User: The target is a Cro/C1-type HTH DNA-binding domain-containing protein from Chitinophaga.

Target sequence: MAAKKTGYETIKVLIEAGHIKQFEQIFDTVSRTNMAKDLGMNYQTFIYRLNRPVAFTLDQLFAIAKLVGVERRVIIDLVINQVDSKKRGKS

Starting minibinder, the initial reference: MSEKERVLEWFDAFIEQAADPETRELARELRDIVAELEGENADEVARVLYRLFLNHLRARRRRRRRRAS

Computed backbone of the complex, before any changes:
Amino acid sequence: MAAKKTGYETIKVLIEAGHIKQFEQIFDTVSRTNMAKDLGMNYQTFIYRLNRPVAFTLDQLFAIAKLVGVERRVIIDLVINQVDSKKRGKS
Amino acid sequence: MSEKERVLEWFDAFIEQAADPETRELARELRDIVAELEGENADEVARVLYRLFLNHLRARRRRRRRRAS
Repeated sequence: MAAKKTGYETIKVLIEAGHIKQFEQIFDTVSRTNMAKDLGMNYQTFIYRLNRPVAFTLDQLFAIAKLVGVERRVIIDLVINQVDSKKRGKS
Repeated sequence: MSEKERVLEWFDAFIEQAADPETRELARELRDIVAELEGENADEVARVLYRLFLNHLRARRRRRRRRAS
């Protein structure tokens, strides 16, 4: 019955509320082991790629969007914001 | 020519020649996002989206091995 077993609904709510603005923040509130399993990824590979979104394939990024329950454009926007944030963090 | 403009040209050429409808639609979605980019980070973001698409194509090519396609 407790079907929200990995925190994906929480991630969706946080994105919609504007609390998650960058791709890597997705992984702060989720079971990383369960997400790697749900994506069909080796755990060590998944961990290596968490803060390097270009290392994921687009199919993997879109699978994350599907697990979380957001449109795939939303995941792309989070990747874009992460690129922008690293540049703005210096100014 | 800016990197954003070069990336847009690459996507436009790819879309024109792509045979696979699913891959063509993905390319069009990314191209439209790149076209919307503005500001001093536009070139870097365009390059990131381009690299994500290239990595996607490489991954799909590996899946199309003789055995099972």

Advisor: All structures and outcomes here are computed predictions, not measurements, and real binding may differ.

User: Binding-wise, would I regret ordering the binder with phenylalanine 53 to valine and arginine 63 to leucine?

Advisor: Probably; predicted binding gets far worse. In the reference's third helix, Phe53 grazes target Leu58 and Arg63 forms a salt bridge with target Asp59. The new design has no reliable placement on the target. Losing either the charge pair or the aromatic bulk could be responsible.

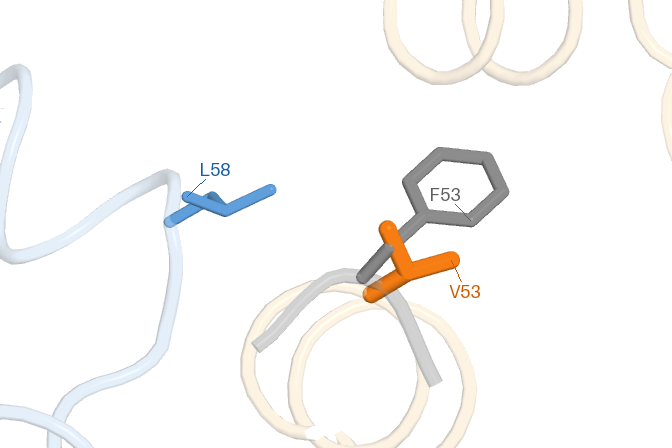
Phenylalanine 53 to valine beside target Leu58, with the old side chain gray, the new one orange and target residues blue. Dashes in these pictures mark polar contacts in a single prediction; the discussion ignores those that don't recur across predictions.

User: Give me a call on valine 48 to isoleucine with arginine 60 to valine: keep, cut, or indifferent?

Advisor: Cut; modelled binding worsens. In helix 3, Val48 rests against target Val83, and the larger Ile48 also reaches target Val54. However, binder Asn55 loses its hydrogen bond to that valine's backbone, which may outweigh the gain. Binder position 60 makes no consistent contact either way.

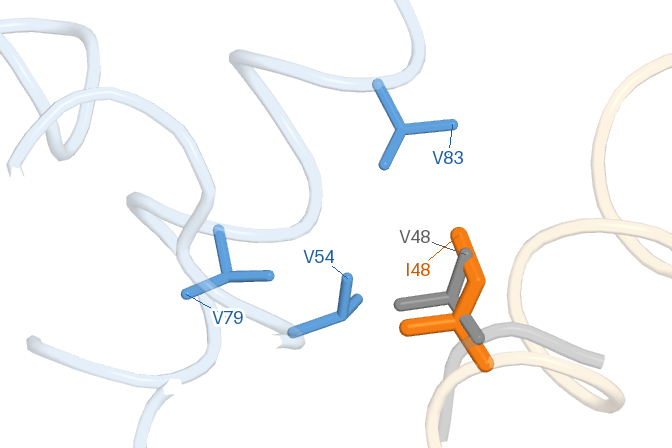
Valine 48 to isoleucine, with target Val54, Val79 and Val83.

User: Is the binder worse than the reference after glutamate 44 to aspartate and arginine 67 to alanine?

Advisor: No, it is predicted to bind about the same. In helix 3, the shorter Asp44 gives up packing against target Val83 but keeps the salt bridge to target Lys87, suggesting that this packing is dispensable. Neither residue at binder position 67 steadily touches the target. The reference stays.

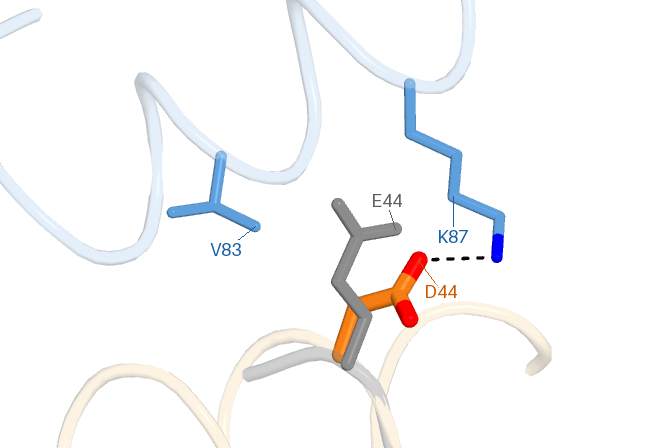
Glutamate 44 to aspartate, with target Val83 and Lys87.

User: Is binding preserved, improved, or reduced following glutamate 29 to isoleucine and leucine 52 to isoleucine?

Advisor: Greatly reduced, in the prediction. The reference's Glu29, in helix 2, pairs with target Arg72, while its Leu52, in helix 3, nestles against target Val54, Leu58 and Leu61. No dependable complex emerges afterward. The missing charge could matter, as could isoleucine's branching near the backbone.

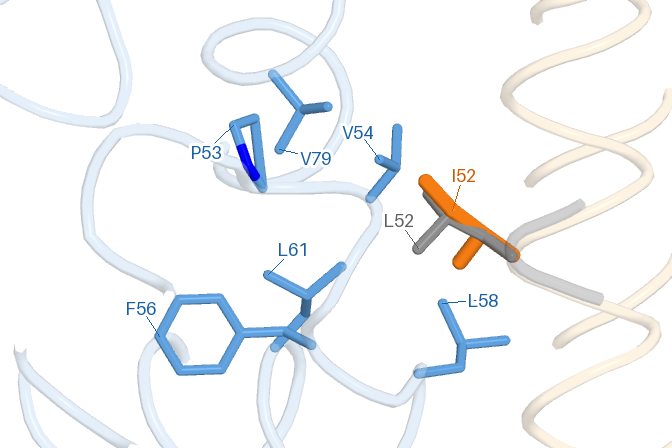
Leucine 52 to isoleucine, with target residues including Val54, Leu58 and Leu61.

User: Is leucine 52 to arginine something I'd regret ordering?

Advisor: Probably; binding is expected to be far worse. Binder Leu52 covers the hydrophobic patch of target Val54, Leu58 and Leu61, and with arginine the binder's position becomes uncertain. Burying a charge among those nonpolar side chains is the likely problem.

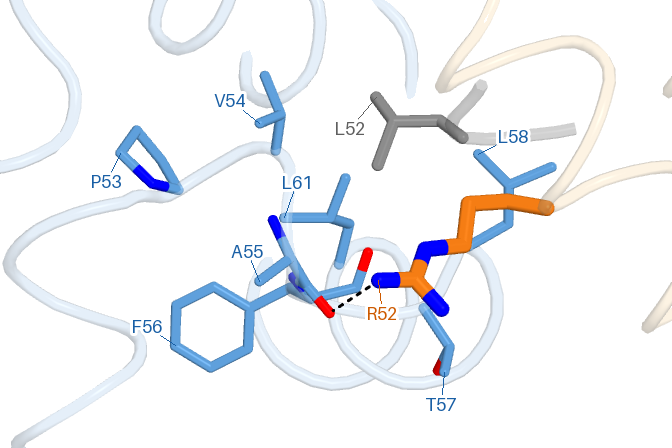
Leucine 52 to arginine, with target residues including Val54, Leu58 and Leu61.

User: Keep, cut, or indifferent on glutamate 44 to aspartate with histidine 56 to asparagine?

Advisor: Indifferent; predicted binding is flat, so neither carries forward. In helix 3, His56 leans on target Leu58. Asn56 touches target Thr57, Leu58 and Asp59, hydrogen bonding to the backbone of the latter two and to the Asp59 side chain. Binder Asp44 keeps its salt bridge and shifts its packing from target Val83 to Lys87. Binder Asn41 gains a hydrogen bond to that lysine, and binder Phe53 settles against target Leu58. The added contacts leave the flat result unexplained.

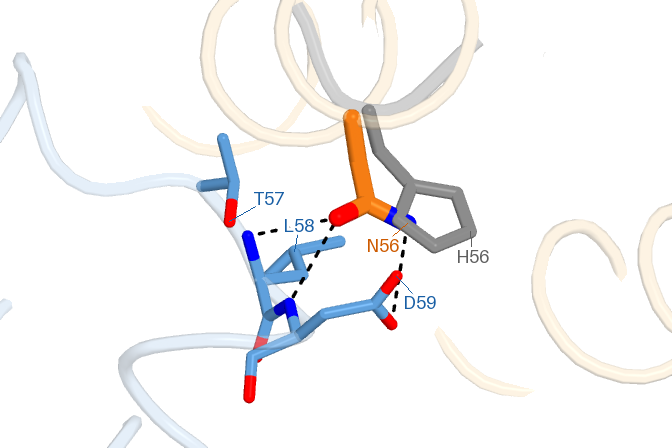
Histidine 56 to asparagine, with target Thr57, Leu58 and Asp59.

User: Does leucine 30 to glutamine make a worse binder than the reference?

Advisor: Yes, it is predicted to bind far worse. Leu30, in binder helix 2, only brushes target Leu58 and Ile76, yet glutamine leaves no convincing bound arrangement. Such light contacts don't explain this; perhaps leucine helps hold the binder's helices together.

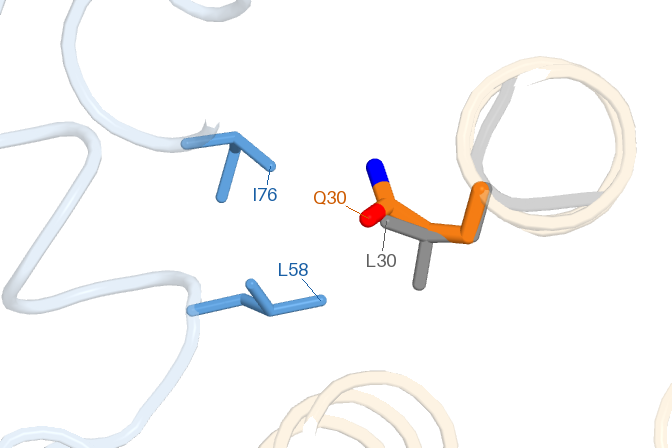
Leucine 30 to glutamine, with target Leu58 and Ile76.

User: Following glutamate 44 to glutamine and valine 45 to tyrosine, is binding preserved, improved, or reduced?

Advisor: Sharply reduced, as modelled. In helix 3, neutral Gln44 loses the salt bridge to target Lys87 and only skims it and neighboring Val83 and Asp84. Binder Val45 sits against target Ile80 and Val83, whereas Tyr45 retains only Ile80. Lost charge, an oversized ring or both may be responsible.

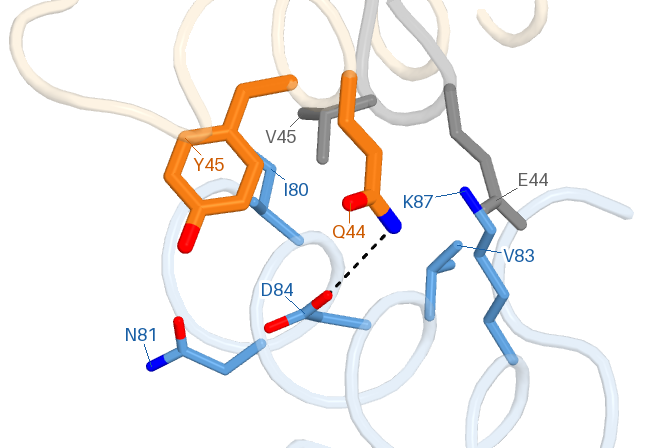
Glutamate 44 to glutamine and valine 45 to tyrosine, with target residues including Ile80, Val83 and Lys87.

User: Would I regret ordering glutamate 29 to lysine with phenylalanine 53 to tyrosine?

Advisor: Probably; computed binding gets much worse, with no trustworthy placement. Binder Lys29 puts a positive charge where glutamate pairs with target Arg72, and binder Tyr53 adds a hydroxyl near target Leu58. Repulsion is plausible, but neither substitution is tested alone.

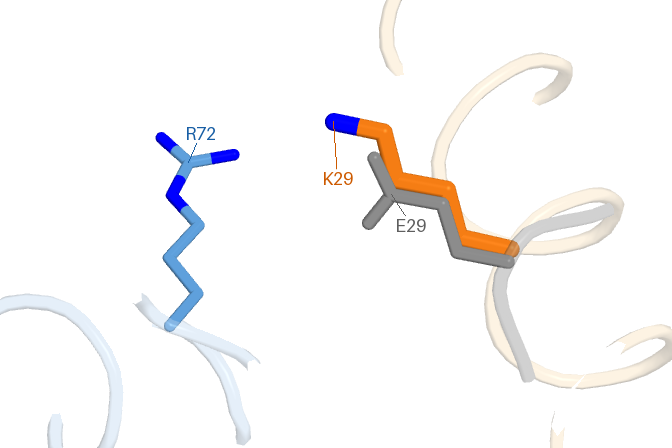
Glutamate 29 to lysine, with target Arg72.

User: Give me a call on asparagine 41 to tyrosine: keep, cut, or indifferent?

Advisor: Cut; predicted binding worsens greatly. Asn41, early in binder helix 3, hydrogen bonds to target Asp84 and lies against it and Lys87. With tyrosine, the complex is poorly defined. A bulky ring probably cannot reproduce that compact polar fit.

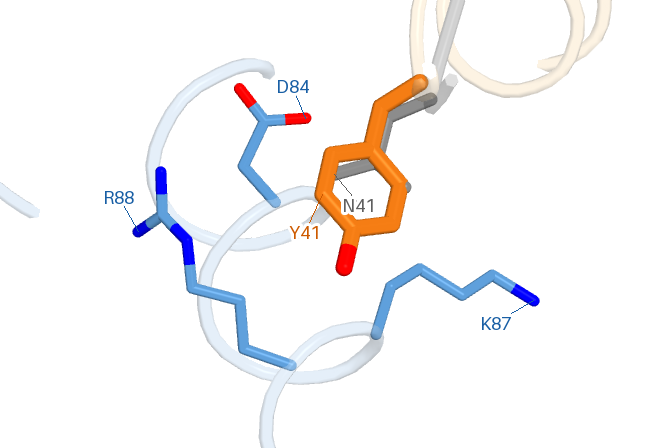
Asparagine 41 to tyrosine, with target Asp84, Lys87 and Arg88.

User: After isoleucine 33 to valine and arginine 63 to lysine, is this a worse binder than the reference?

Advisor: No, expected binding is about the same. In helix 2, Ile33 touches target Arg73 and Ile76, while the smaller Val33 reaches only Arg73. Binder Lys63 makes just glancing contact with target Asp59 in place of arginine's salt bridge. Neither lost contact seems essential, and the reference stays.

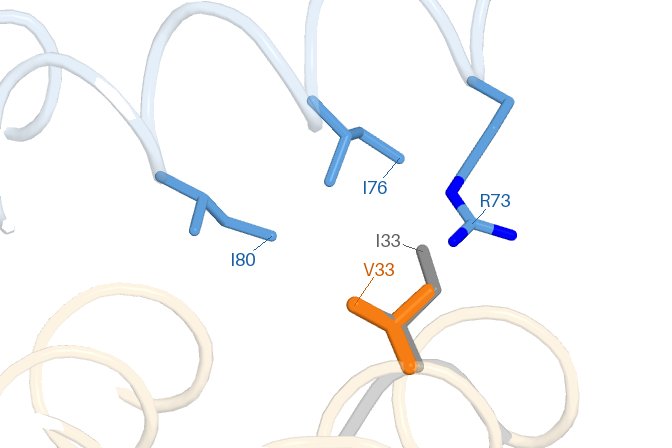
Isoleucine 33 to valine, with target Arg73, Ile76 and Ile80.

User: Is binding preserved, improved, or reduced following asparagine 55 to arginine and alanine 59 to leucine?

Advisor: Improved, in the prediction, so this design becomes the reference. In helix 3, Leu59 packs against target Thr57, which alanine hardly reaches. Binder Arg55 hydrogen bonds to the target backbone at Ala55 instead of Val54, though it approaches the like charge of target Arg49. Binder Leu26 also loses contact with target Leu58. The added packing or the new hydrogen bond may outweigh these costs, but the credit cannot be divided.

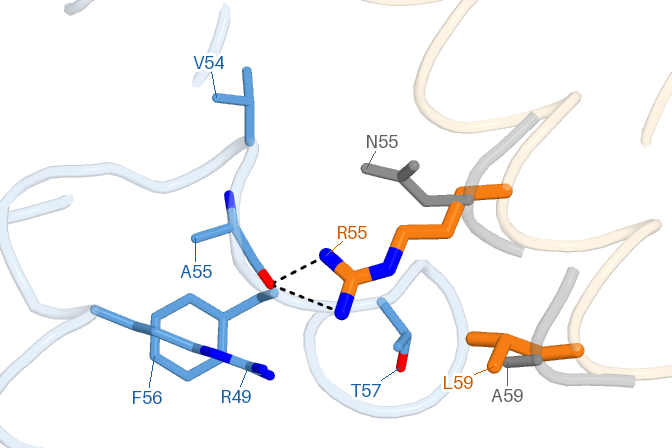
Asparagine 55 to arginine and alanine 59 to leucine, with target residues including Arg49, Ala55 and Thr57.

User: Is isoleucine 33 to aspartate with leucine 52 to methionine an order I'd regret?

Advisor: Probably; modelled binding falls far below the new reference, and the binder has no reliable placement. Its Asp33 puts a charge where isoleucine rests against target Arg73 and Ile76, while its Met52 reshapes the side chain facing target Val54, Leu58 and Leu61. This design alone cannot separate the two.

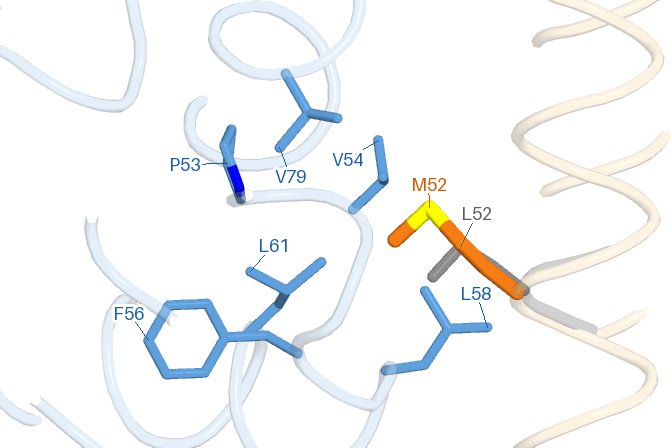
Leucine 52 to methionine, with target residues including Val54, Leu58, Leu61 and Val79.

User: And leucine 52 to methionine alone: keep, cut, or indifferent?

Advisor: Keep; predicted binding improves, and Met52 joins the reference. It retains target Val54 and Leu58 but loses Leu61, so the contacts don't explain the gain; its flexible, unbranched chain may fit more comfortably. This points to binder Asp33 as the previous design's problem, probably because that site needs nonpolar packing.

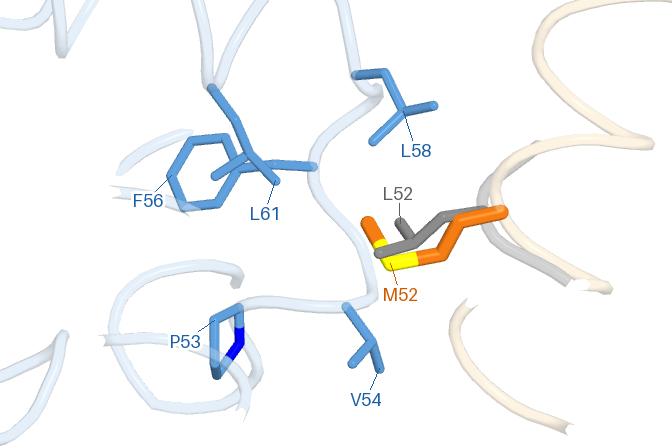
Leucine 52 to methionine, with target residues including Val54, Leu58 and Leu61.

User: Is the binder worse than this reference after valine 45 to leucine and valine 48 to isoleucine?

Advisor: No, it is predicted to bind better, and both substitutions carry forward. Binder Leu45 keeps target Ile80 and Val83 and extends to Asp84. Binder Ile48 touches target Val54, as valine does in this reference. Elsewhere, binder Leu49 gains packing against target Ile80, while binder Glu29 and Asn41 lose theirs against target Arg72 and Lys87, respectively. Fuller hydrophobic packing may help, but Ile48 also appears in an earlier, worse design, and neither substitution is isolated.

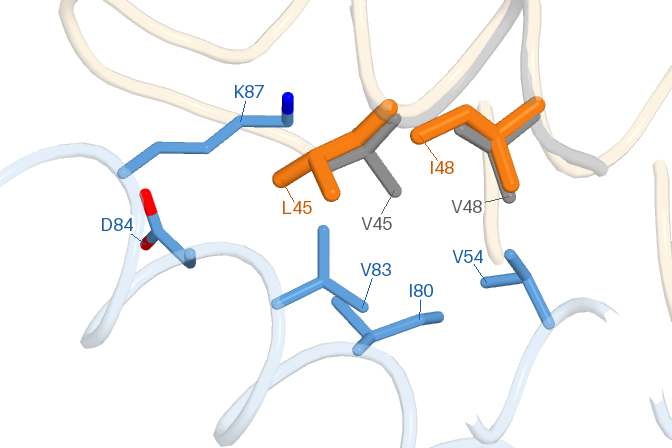
Valine 45 to leucine and valine 48 to isoleucine, with target residues including Val54, Ile80, Val83 and Asp84.

User: Do glutamate 44 to isoleucine and leucine 49 to glutamine leave binding preserved, improved, or reduced?

Advisor: Preserved, as modelled, so the reference stays. In helix 3, Ile44 loses the salt bridge to target Lys87 but still lies against it, and Gln49 touches target Ile80 as leucine does. The retained packing may be enough here.

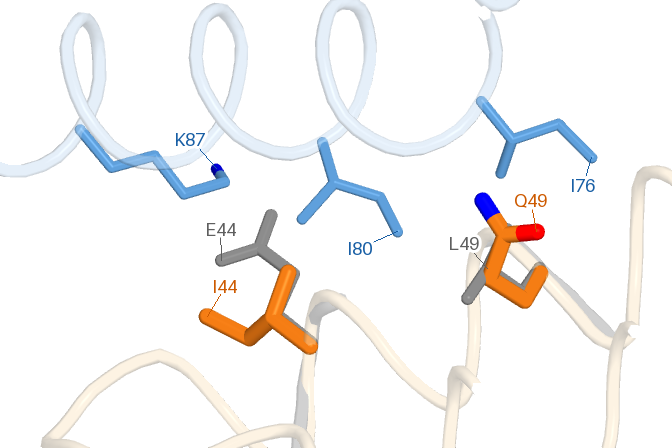
Leucine 49 to glutamine and glutamate 44 to isoleucine, with target Ile76, Ile80 and Lys87.

User: Which design is best overall?

Advisor: The current reference, with Leu45, Ile48, Met52, Arg55 and Leu59. Its interface is confidently modelled, and it is predicted to bind far better than the start.

Final sequence: MSEKERVLEWFDAFIEQAADPETRELARELRDIVAELEGENADELARILYRMFLRHLRLRRRRRRRRAS

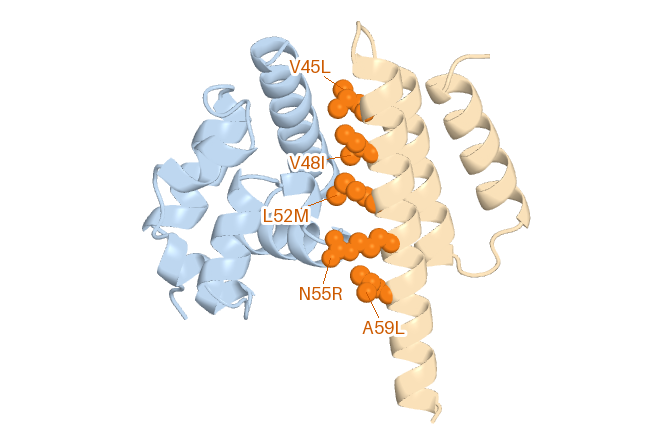
The whole final complex, with the target pale blue, the binder pale orange and side chains that differ from the start as orange spheres.

User: What does this target want from a binder?

Advisor: The predictions favor a hydrophobic face on binder helix 3. The clearest preference is methionine at 52, against target Val54 and Leu58. Leucine at 45, over target Ile80 and Val83, is favored together with isoleucine at 48. So is leucine at 59, on target Thr57, together with arginine at 55 reaching the target backbone. Helix 2 appears to need nonpolar side chains at 30 and 33.

Around that face, the best design keeps a small hydrogen bonding residue, Asn41, against target Asp84. Its Glu29, Glu36, Glu44 and Arg63 pair with target Arg72, Arg73, Lys87 and Asp59, respectively, although Glu36 is untested and the last two salt bridges can be lost in some designs without predicted cost.

The predictions argue against binder Arg52, Gln30, Asp33 and Tyr41. Removing the acid at 29, replacing Phe53 and introducing Tyr45 are suspect too, though seen only in paired substitutions. Overall, they favor well-fitted aliphatic or methionine side chains on the target's nonpolar patches, with charges kept to the edges.